# Reshaping a nanobody against a viral tail protein

Our target is a tail protein from a viral metagenome, and the chain shown may be just one domain of it.

Target sequence: MANVIDKDPIVLDTFTANVTIKSTQIRIRKIVLIGAATDVACLEDADGNHIAILKSLGAISELDFGKSGKLFSGLSFNYDDINSGLGSGDYILIYLA

Starting binder, a nanobody of 125 residues: QVQLQESGGGTVQPGGSLKLSCSAAPESGLTVLDMGWFRQAPGQEREFVAGIRLKSGTAYYADSVKGRFTISRDNAMNAVYLQMNSVKAEDTAVYYCAAIALRDTPKGAIQDIYWGQGTQVTVSS

Co-folded model of the target and the binder:
């Protein structure tokens, strides 16, 4: 499995290291967590601020920023942060506007 | 905070039925997205039972309860229900209502999980 960070949607399926997806502005329409119960996914901007925290009861969780999307100053996944439960078979999908 | 109030627990015979209810009272600024049920038997970890996405009404279930339990919503009453049919001894547990609620922040959006106090379900002959 390998992360896909240069296409829409961005697909994270490997959660064992930090991933810098975009170091400059990015407009995100929707983020989807496909995971197990009580999984936590966290994404950051370029300054390390938490821009999305998703939690699941037992299936799919979504954050929807609308058709026009929301502009962020960067996008990264920080392996050592508050992410929890993510492993083989889990996905974070990031749809661009 | 989201205040969750469960009801409907009790004793039921194997093969019988029981209906659990949970109402949600979110504080200002919180939007409840999903609600559901977990359960915990003595000596076991808390396990997922069923959930429902409130906006769409889409329900999802643990394999152990598929075909026997049904989750439903009443958005007018701000409530969800777990209909437990064909109950078995292994369904004995404390059942906890859970909710996912969304809070916008200056930098983005944060989801969090909120829990009820639990209601006992006992399946005994």
């Amino acid at each position: 499995m390998a992360n896909v960070i240069d296409k829409d949607p961005i697909v994270l399926d490997t959660f064992t290291a930090n991933v810098t997806i975009k170091s400059t502005q990015i407009r995100i329409r929707k983020i989807v967590l496909i995971g197990a119960a009580t999984d936590v996914a966290c994404l950051e901007d370029a300054d390390g601020n938490h821009i999305a925290i998703l939690k699941s009861l037992g299936a799919i969780s979504e954050l929807d920023f609308g058709k026009s999307g929301k502009l962020f100053s960067g996008l990264s996944f920080n392996y050592d942060d508050i992410n929890s439960g993510l492993g083989s078979g889990d996905y974070i999908l990031i749809y661009l506007a | 905070q989201v205040q969750l109030q469960e009801s409907g627990g009790g004793t039921v015979q194997p093969g019988g039925s029981l209906k659990l209810s949970c109402s949600a009272a979110p504080e200002s600024g919180l939007t409840v997205l999903d609600m559901g049920w977990f359960r915990q038997a003595p000596g076991q970890e808390r396990e997922f039972v069923a959930g429902i996405r409130l906006k769409s009404g889409t329900a999802y279930y643990a394999d152990s309860v598929k075909g026997r339990f049904t989750i439903s919503r009443d958005n007018a009453m701000n409530a969800v229900y777990l209909q437990m049919n064909s109950v078995k001894a292994e369904d004995t547990a404390v059942y906890y209502c859970a909710a996912i609620a969304l809070r916008d922040t200056p930098k983005g959006a944060i989801q969090d999980i909120y829990w009820g106090q639990g209601t006992q379900v006992t399946v005994s002959s």

The site runs along a target strand from I51 to S56, around a loop from L57 to I60, and into another strand from S61 to D64, with A37 and T38 nearby. The binder's CDR3 pairs its backbone with the first strand, while CDR1, CDR2 and framework residues gather around the loop. Numbering is sequential along each chain and follows no antibody scheme.

Every structure and change in binding here is a computer's prediction, and none has been observed in the laboratory. Each candidate makes its swaps on the best design so far, which we'll call the current lead.

## K107S and I110V

If we apply K107S and I110V, predicted binding stays about flat, so the starting design remains the lead. In CDR3, the lysine rests against target N49, whereas serine hydrogen-bonds to the backbone of target H50. Valine, a carbon shorter than isoleucine, still meets target I53. These look like even trades.

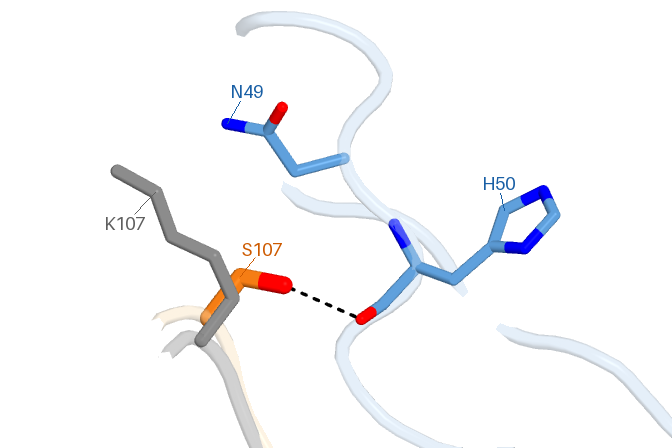
Binder swap K107S near target N49 and H50, with the old side chain in gray, the new one in orange and the target's residues in blue. The close-ups each come from a single predicted structure, whose polar contacts are dashed; some don't hold up in repeat predictions, and the text doesn't count them.

## G36P and Y60M

Following G36P and Y60M, predicted binding is sharply reduced. Before the swaps, the CDR1 glycine grazes target L57 and the CDR2 tyrosine lies against target G58 and A59. Afterward, the variant cannot be placed reliably, so we have no contacts to read. Proline may strain the backbone where glycine fits, but either swap could be responsible.

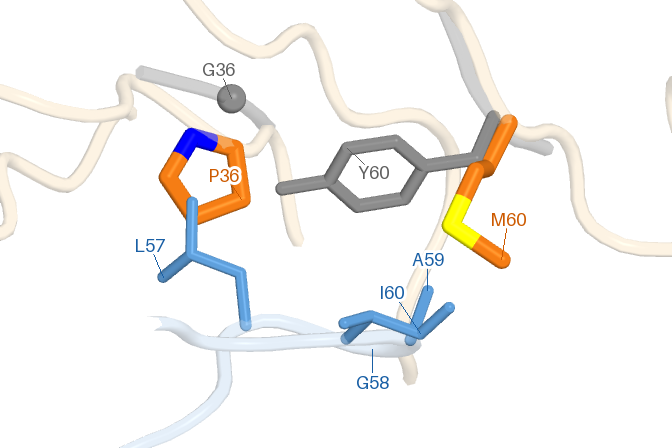
Y60M and G36P, laid onto the earlier design's pose, beside target L57 through I60.

## G108S and I110V

Benchmarked against the current lead, the variant with G108S and I110V ranks higher for predicted binding and takes over. Serine settles against target I51, which glycine only brushed, and valine keeps the contact with target I53.

The surrounding CDR3 shifts its contacts too. Binder D104 gains a salt bridge to target K70, binder T105 makes a backbone hydrogen bond to that lysine, and binder A109 reaches target F65, while binder K107 leaves target N49. Since I110V also appeared in a neutral candidate, serine is the likelier cause, though it is never tested alone.

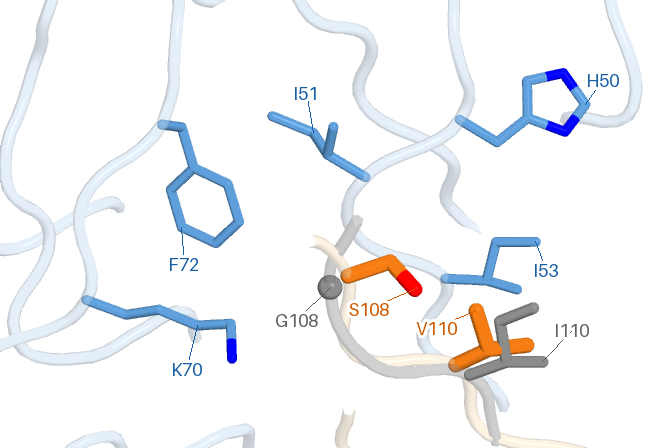
G108S and I110V with target I51, I53, K70 and F72.

## D104E and V110I

Against the target, the variant with D104E and V110I is predicted to outperform the current lead, and we carry both swaps forward. Glutamate keeps the salt bridge to target K70 and now also nestles against that lysine and target F65. Its extra methylene plausibly adds nonpolar contact without sacrificing the charge. Binder position 110 returns to isoleucine, still touching target I53.

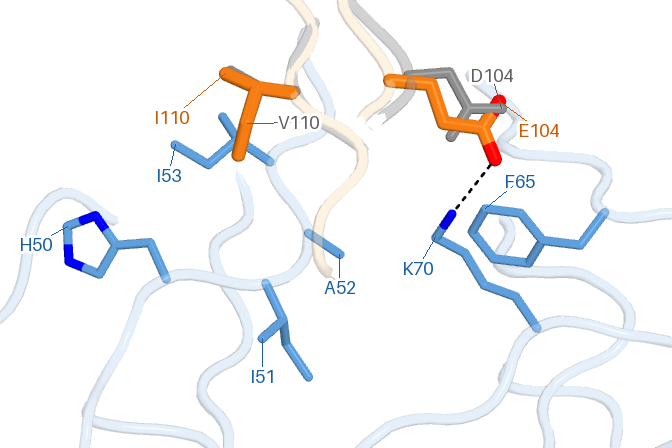
D104E and V110I with target I53, F65 and K70.

## G36A and L102Y

Applied to this lead, G36A and L102Y are predicted to be highly detrimental. Alanine makes fuller contact with target L57 than glycine did, but binder D34 loses its own contact there. In CDR3, tyrosine meets target L63 just as leucine did. Binder R53 and Y60 even gain contacts on the target loop, so the contacts don't readily explain so large a drop.

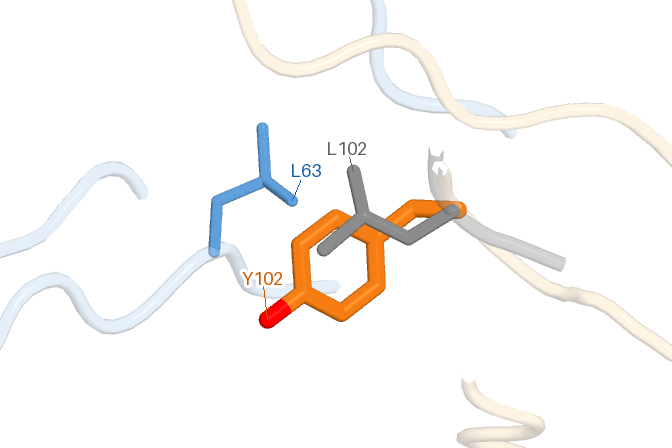
L102Y beside target L63.

## G36E, R53A and D112N

If we make G36E, R53A and D112N, predicted binding goes far down. Glutamate presses on target L57 and hydrogen-bonds to the backbone of target G58. Meanwhile, binder D34 loses target L57, and binder F38 loses target A37 and T38.

Alanine gives up the arginine's faint contact with target I60 through E62, and asparagine reduces the salt bridge with target K55 to a hydrogen bond. Crowding and lost charge pairing could both contribute.

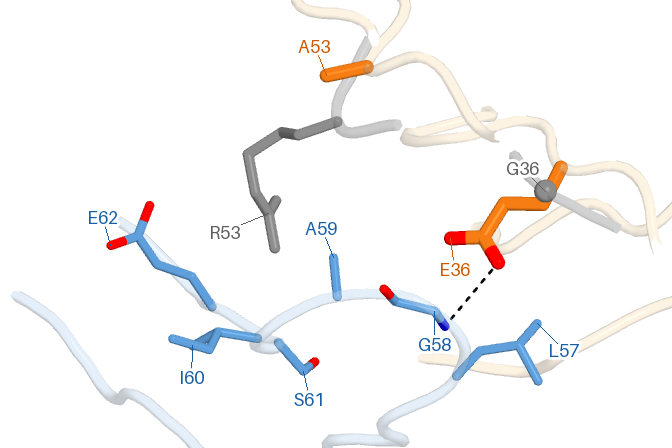
G36E and R53A along target L57 through E62.

## P106G, S108R and I113V

Following P106G, S108R and I113V, modelled binding is greatly weakened. Glycine makes a backbone hydrogen bond to target K70, which proline hardly reached, but binder E104 no longer lies snugly against that lysine. Arginine trades serine's contact with target I51 for a hydrogen bond to the backbone of target H50, and valine stays on target K55. Removing proline may loosen CDR3 by more than the new bonds repay.

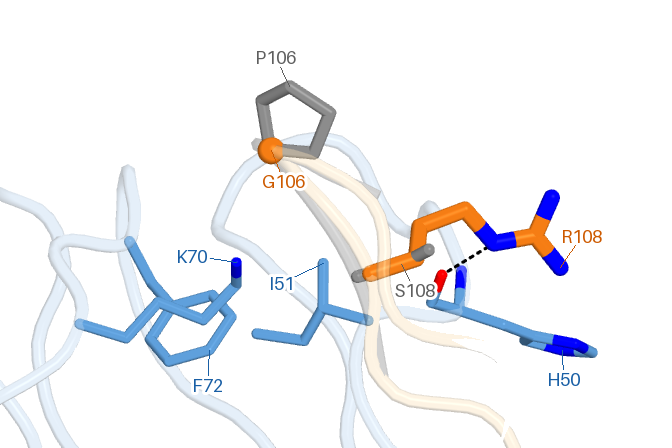
S108R and P106G with target H50, I51 and K70.

## L33I, D34E and A109K

Benchmarked against the current lead, the variant with L33I, D34E and A109K ranks far lower for predicted binding. In CDR1, isoleucine drops a marginal contact with target E62, and glutamate retains target L57. Lysine preserves alanine's backbone bonds to target I51 and I53 and its contacts with target L63 and F65.

However, binder L102 loses target L63, binder E104 loses target F65, and binder Y60 loses target G58. A long, charged side chain in this greasy patch may displace its neighbors.

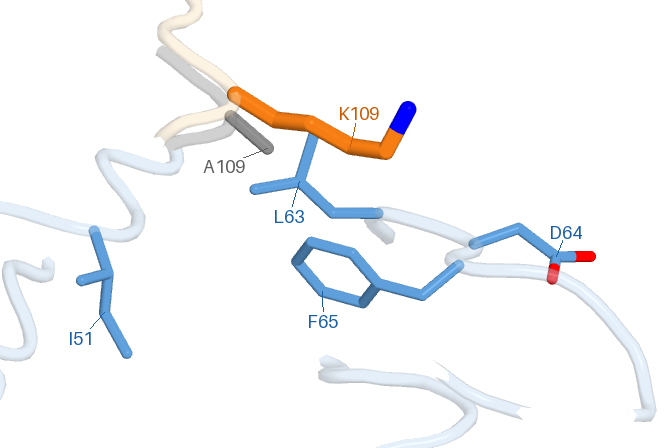
A109K among target I51, L63, D64 and F65.

## G36F and A109W

Against the target, the variant with G36F and A109W is expected to perform far worse than the current lead. Phenylalanine leans on target L57, and tryptophan extends alanine's contacts to target K70 and F72. But the whole pose shifts, with binder D34 leaving target L57 and binder F38 leaving target A37 and T38. The rings apparently make room for themselves at the expense of the existing fit.

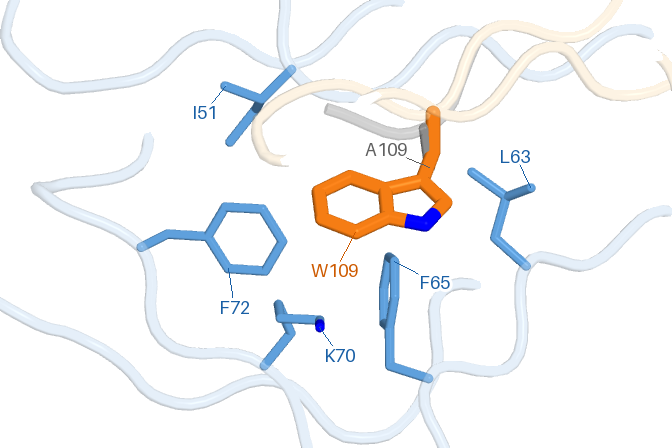
A109W among target I51, L63, F65, K70 and F72.

## I100T and I113V

Applied together, I100T and I113V are predicted to hurt binding. The CDR3 isoleucine at 100 spans target K55 and L57, whereas threonine holds only L57. Valine at 113 keeps target K55 and adds L57. Other contacts reshuffle, with binder D34 again leaving target L57. A polar hydroxyl may be a poor match for the leucine and the lysine's hydrocarbon stem.

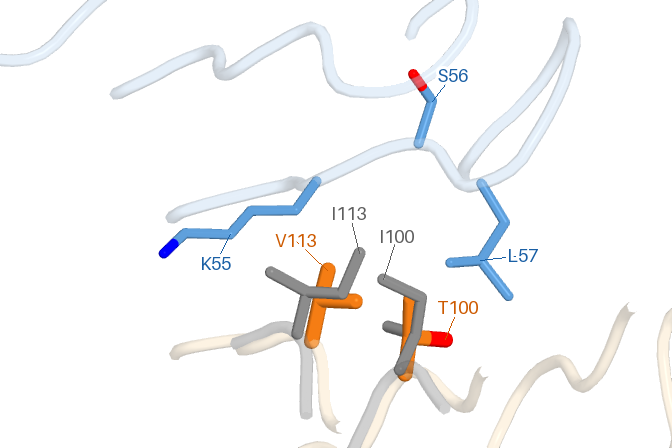
I100T and I113V with target K55, S56 and L57.

## M35P, S108R and A109G

If we introduce M35P, S108R and A109G, predicted binding goes down. Proline, like methionine, only skims target L57, and this time arginine keeps the contact with target I51. Glycine maintains the strand pairing but loses target L63 and F65, suggesting that alanine's methyl group fills useful space. Binder Q111 also loses its side-on contact with target L63, and binder D34 leaves target L57.

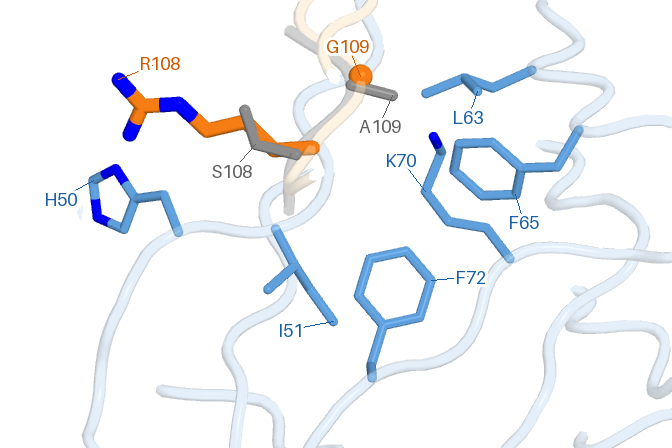
A109G and S108R with target I51, L63 and F65.

## Y60H and A109S

Following Y60H and A109S, computed binding is reduced. Histidine touches target A59 where tyrosine touched G58. Serine keeps alanine's contacts and adds a hydrogen bond to target K70, yet binder E104 loses its close fit against target F65 and K70. The hydroxyl may be competing with that glutamate, although we cannot separate its effect from the histidine's.

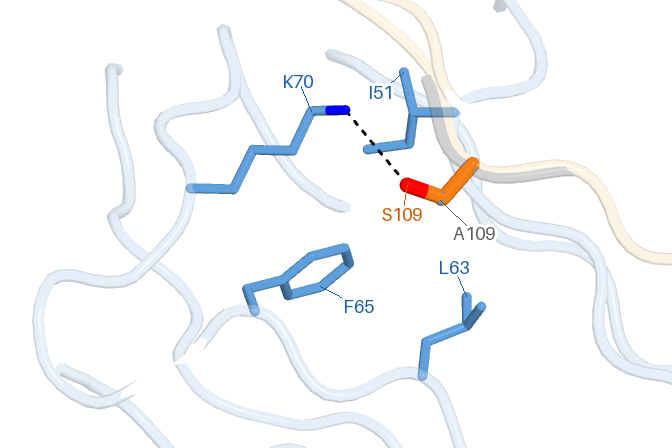
A109S with target I51, L63, F65 and K70.

## I110Y and D112P

Benchmarked against the current lead, the variant with I110Y and D112P ranks much lower for predicted binding. Tyrosine keeps target I53 and also reaches target H50, hydrogen-bonding to its backbone. Proline abandons the salt bridge to target K55, and binder F38, L102 and E104 each lose some contact. Besides removing a charge, proline may distort the backbone right beside the paired strand.

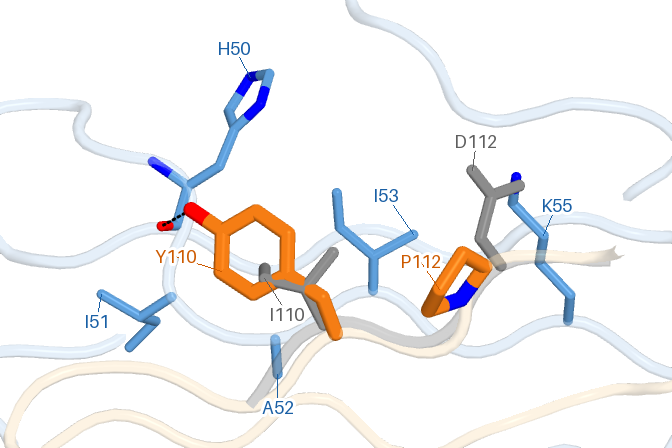
I110Y and D112P with target H50, I53 and K55.

## G36H and D112E

Against the target, the variant with G36H and D112E is predicted to do worse than the current lead. Glutamate preserves the salt bridge to target K55. Histidine fills in against target L57, and we see a familiar pattern: binder D34 loses that leucine, and binder F38 loses target A37 and T38. That points toward position 36 as the trouble.

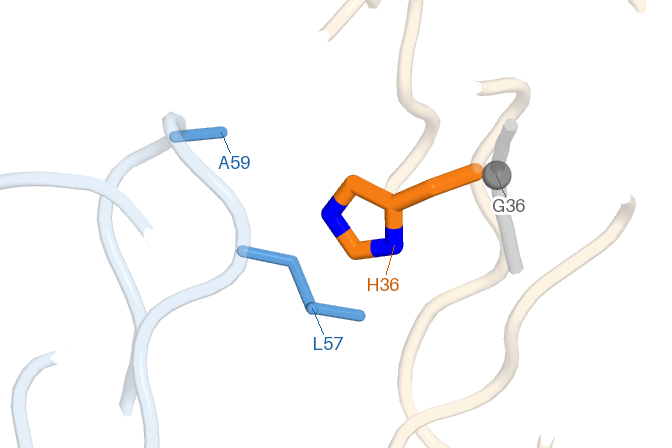
G36H near target L57 and A59.

## G36Y and I110L

Applied to this lead, G36Y and I110L are predicted to be detrimental. Leucine keeps target I53 and adds A52. Tyrosine meets target L57, with the same losses at binder D34 and F38. Bulk alone doesn't set the penalty, since the alanine candidate fares worse, but any side chain at 36 seems to disturb the fit.

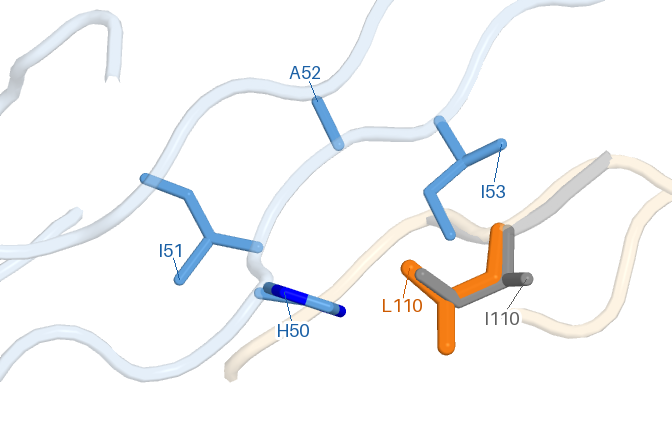
I110L beside target H50 through I53.

## R53Y, Y60A and I100V

If we apply R53Y, Y60A and I100V, predicted binding goes up, giving us a new lead. In CDR2, arginine had only a glancing contact, while tyrosine lies against target I60 and E62 and hydrogen-bonds to E62. Alanine at 60 touches target A59 in place of G58. Valine keeps both target K55 and L57, which the similarly shaped but polar threonine did not.

The binder's own K55 now forms a salt bridge with target D64, binder T58 reaches target I60, and binder A98 reaches target L57. In exchange, binder F48 leaves target L57, and binder Q111 loses its hydrogen bond to target S61. CDR2 seems to sit more closely, but the credit belongs to the swaps as a group.

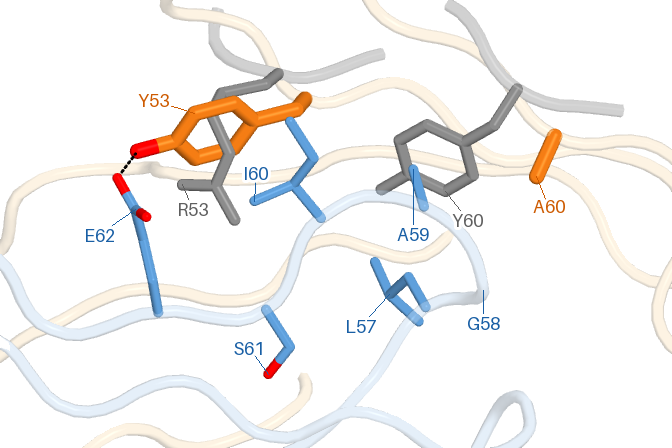
R53Y and Y60A along target L57 through E62.

## G51L, D112E and I113D

Following G51L, D112E and I113D, predicted binding falls steeply. Aspartate at 113 gains a salt bridge to target K55, but glutamate at 112 all but loses that lysine, so the bridge merely moves. In CDR2, leucine pushes against target L57, which glycine hardly touched. Binder D34, F48 and Y53 lose target L57, G58 and I60, respectively, which suggests crowding around the loop.

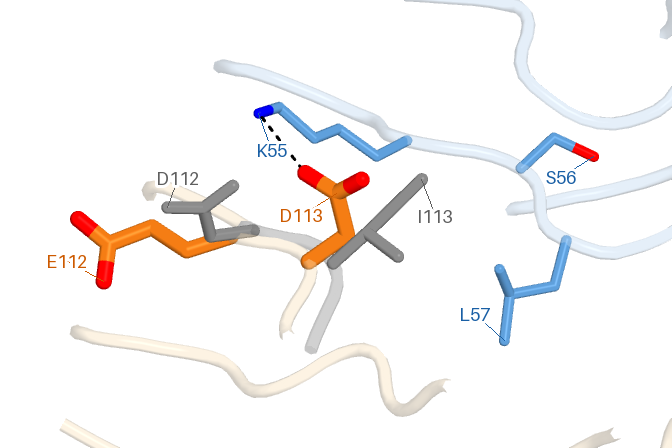
I113D and D112E with target K55, S56 and L57.

## What this target wants from a binder

The best design overall carries R53Y, Y60A, I100V, D104E and G108S. Its predicted binding is far better than the start's, and its interface is modelled with confidence.

Final sequence: QVQLQESGGGTVQPGGSLKLSCSAAPESGLTVLDMGWFRQAPGQEREFVAGIYLKSGTAAYADSVKGRFTISRDNAMNAVYLQMNSVKAEDTAVYYCAAVALRETPKSAIQDIYWGQGTQVTVSS

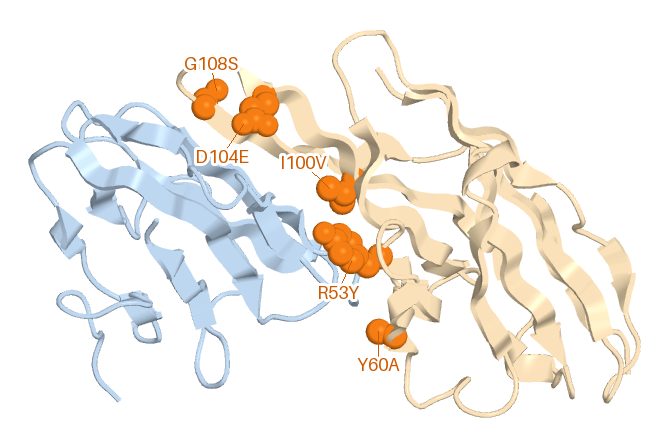
The whole final complex, with the target in pale blue, the binder in pale orange and the side chains that differ from the start as orange spheres.

The predictions favor a CDR3 whose A109 and Q111 pair with the target backbone at I51 and I53. Binder position 109 seems to need a small nonpolar side chain against target L63 and F65, with serine at 108 and isoleucine or valine at 110. Acidic residues flank this stretch, with binder E104 meeting target K70 and binder D112 meeting target K55.

Around target L57, the predictions favor binder D34, F38 and a nonpolar residue at 100, with glycine left at 36 and 51. In CDR2, they favor tyrosine at 53 for target I60 and E62, together with alanine at 60 and a lysine facing target D64.

Because the swaps came in groups, these preferences are inferences. What the predictions disfavor is filling the glycine spaces beside target L57, putting bulk or polarity at binder 109, and removing the charge at binder 112. A new contact seems to be worth little when it dislodges the ones around it.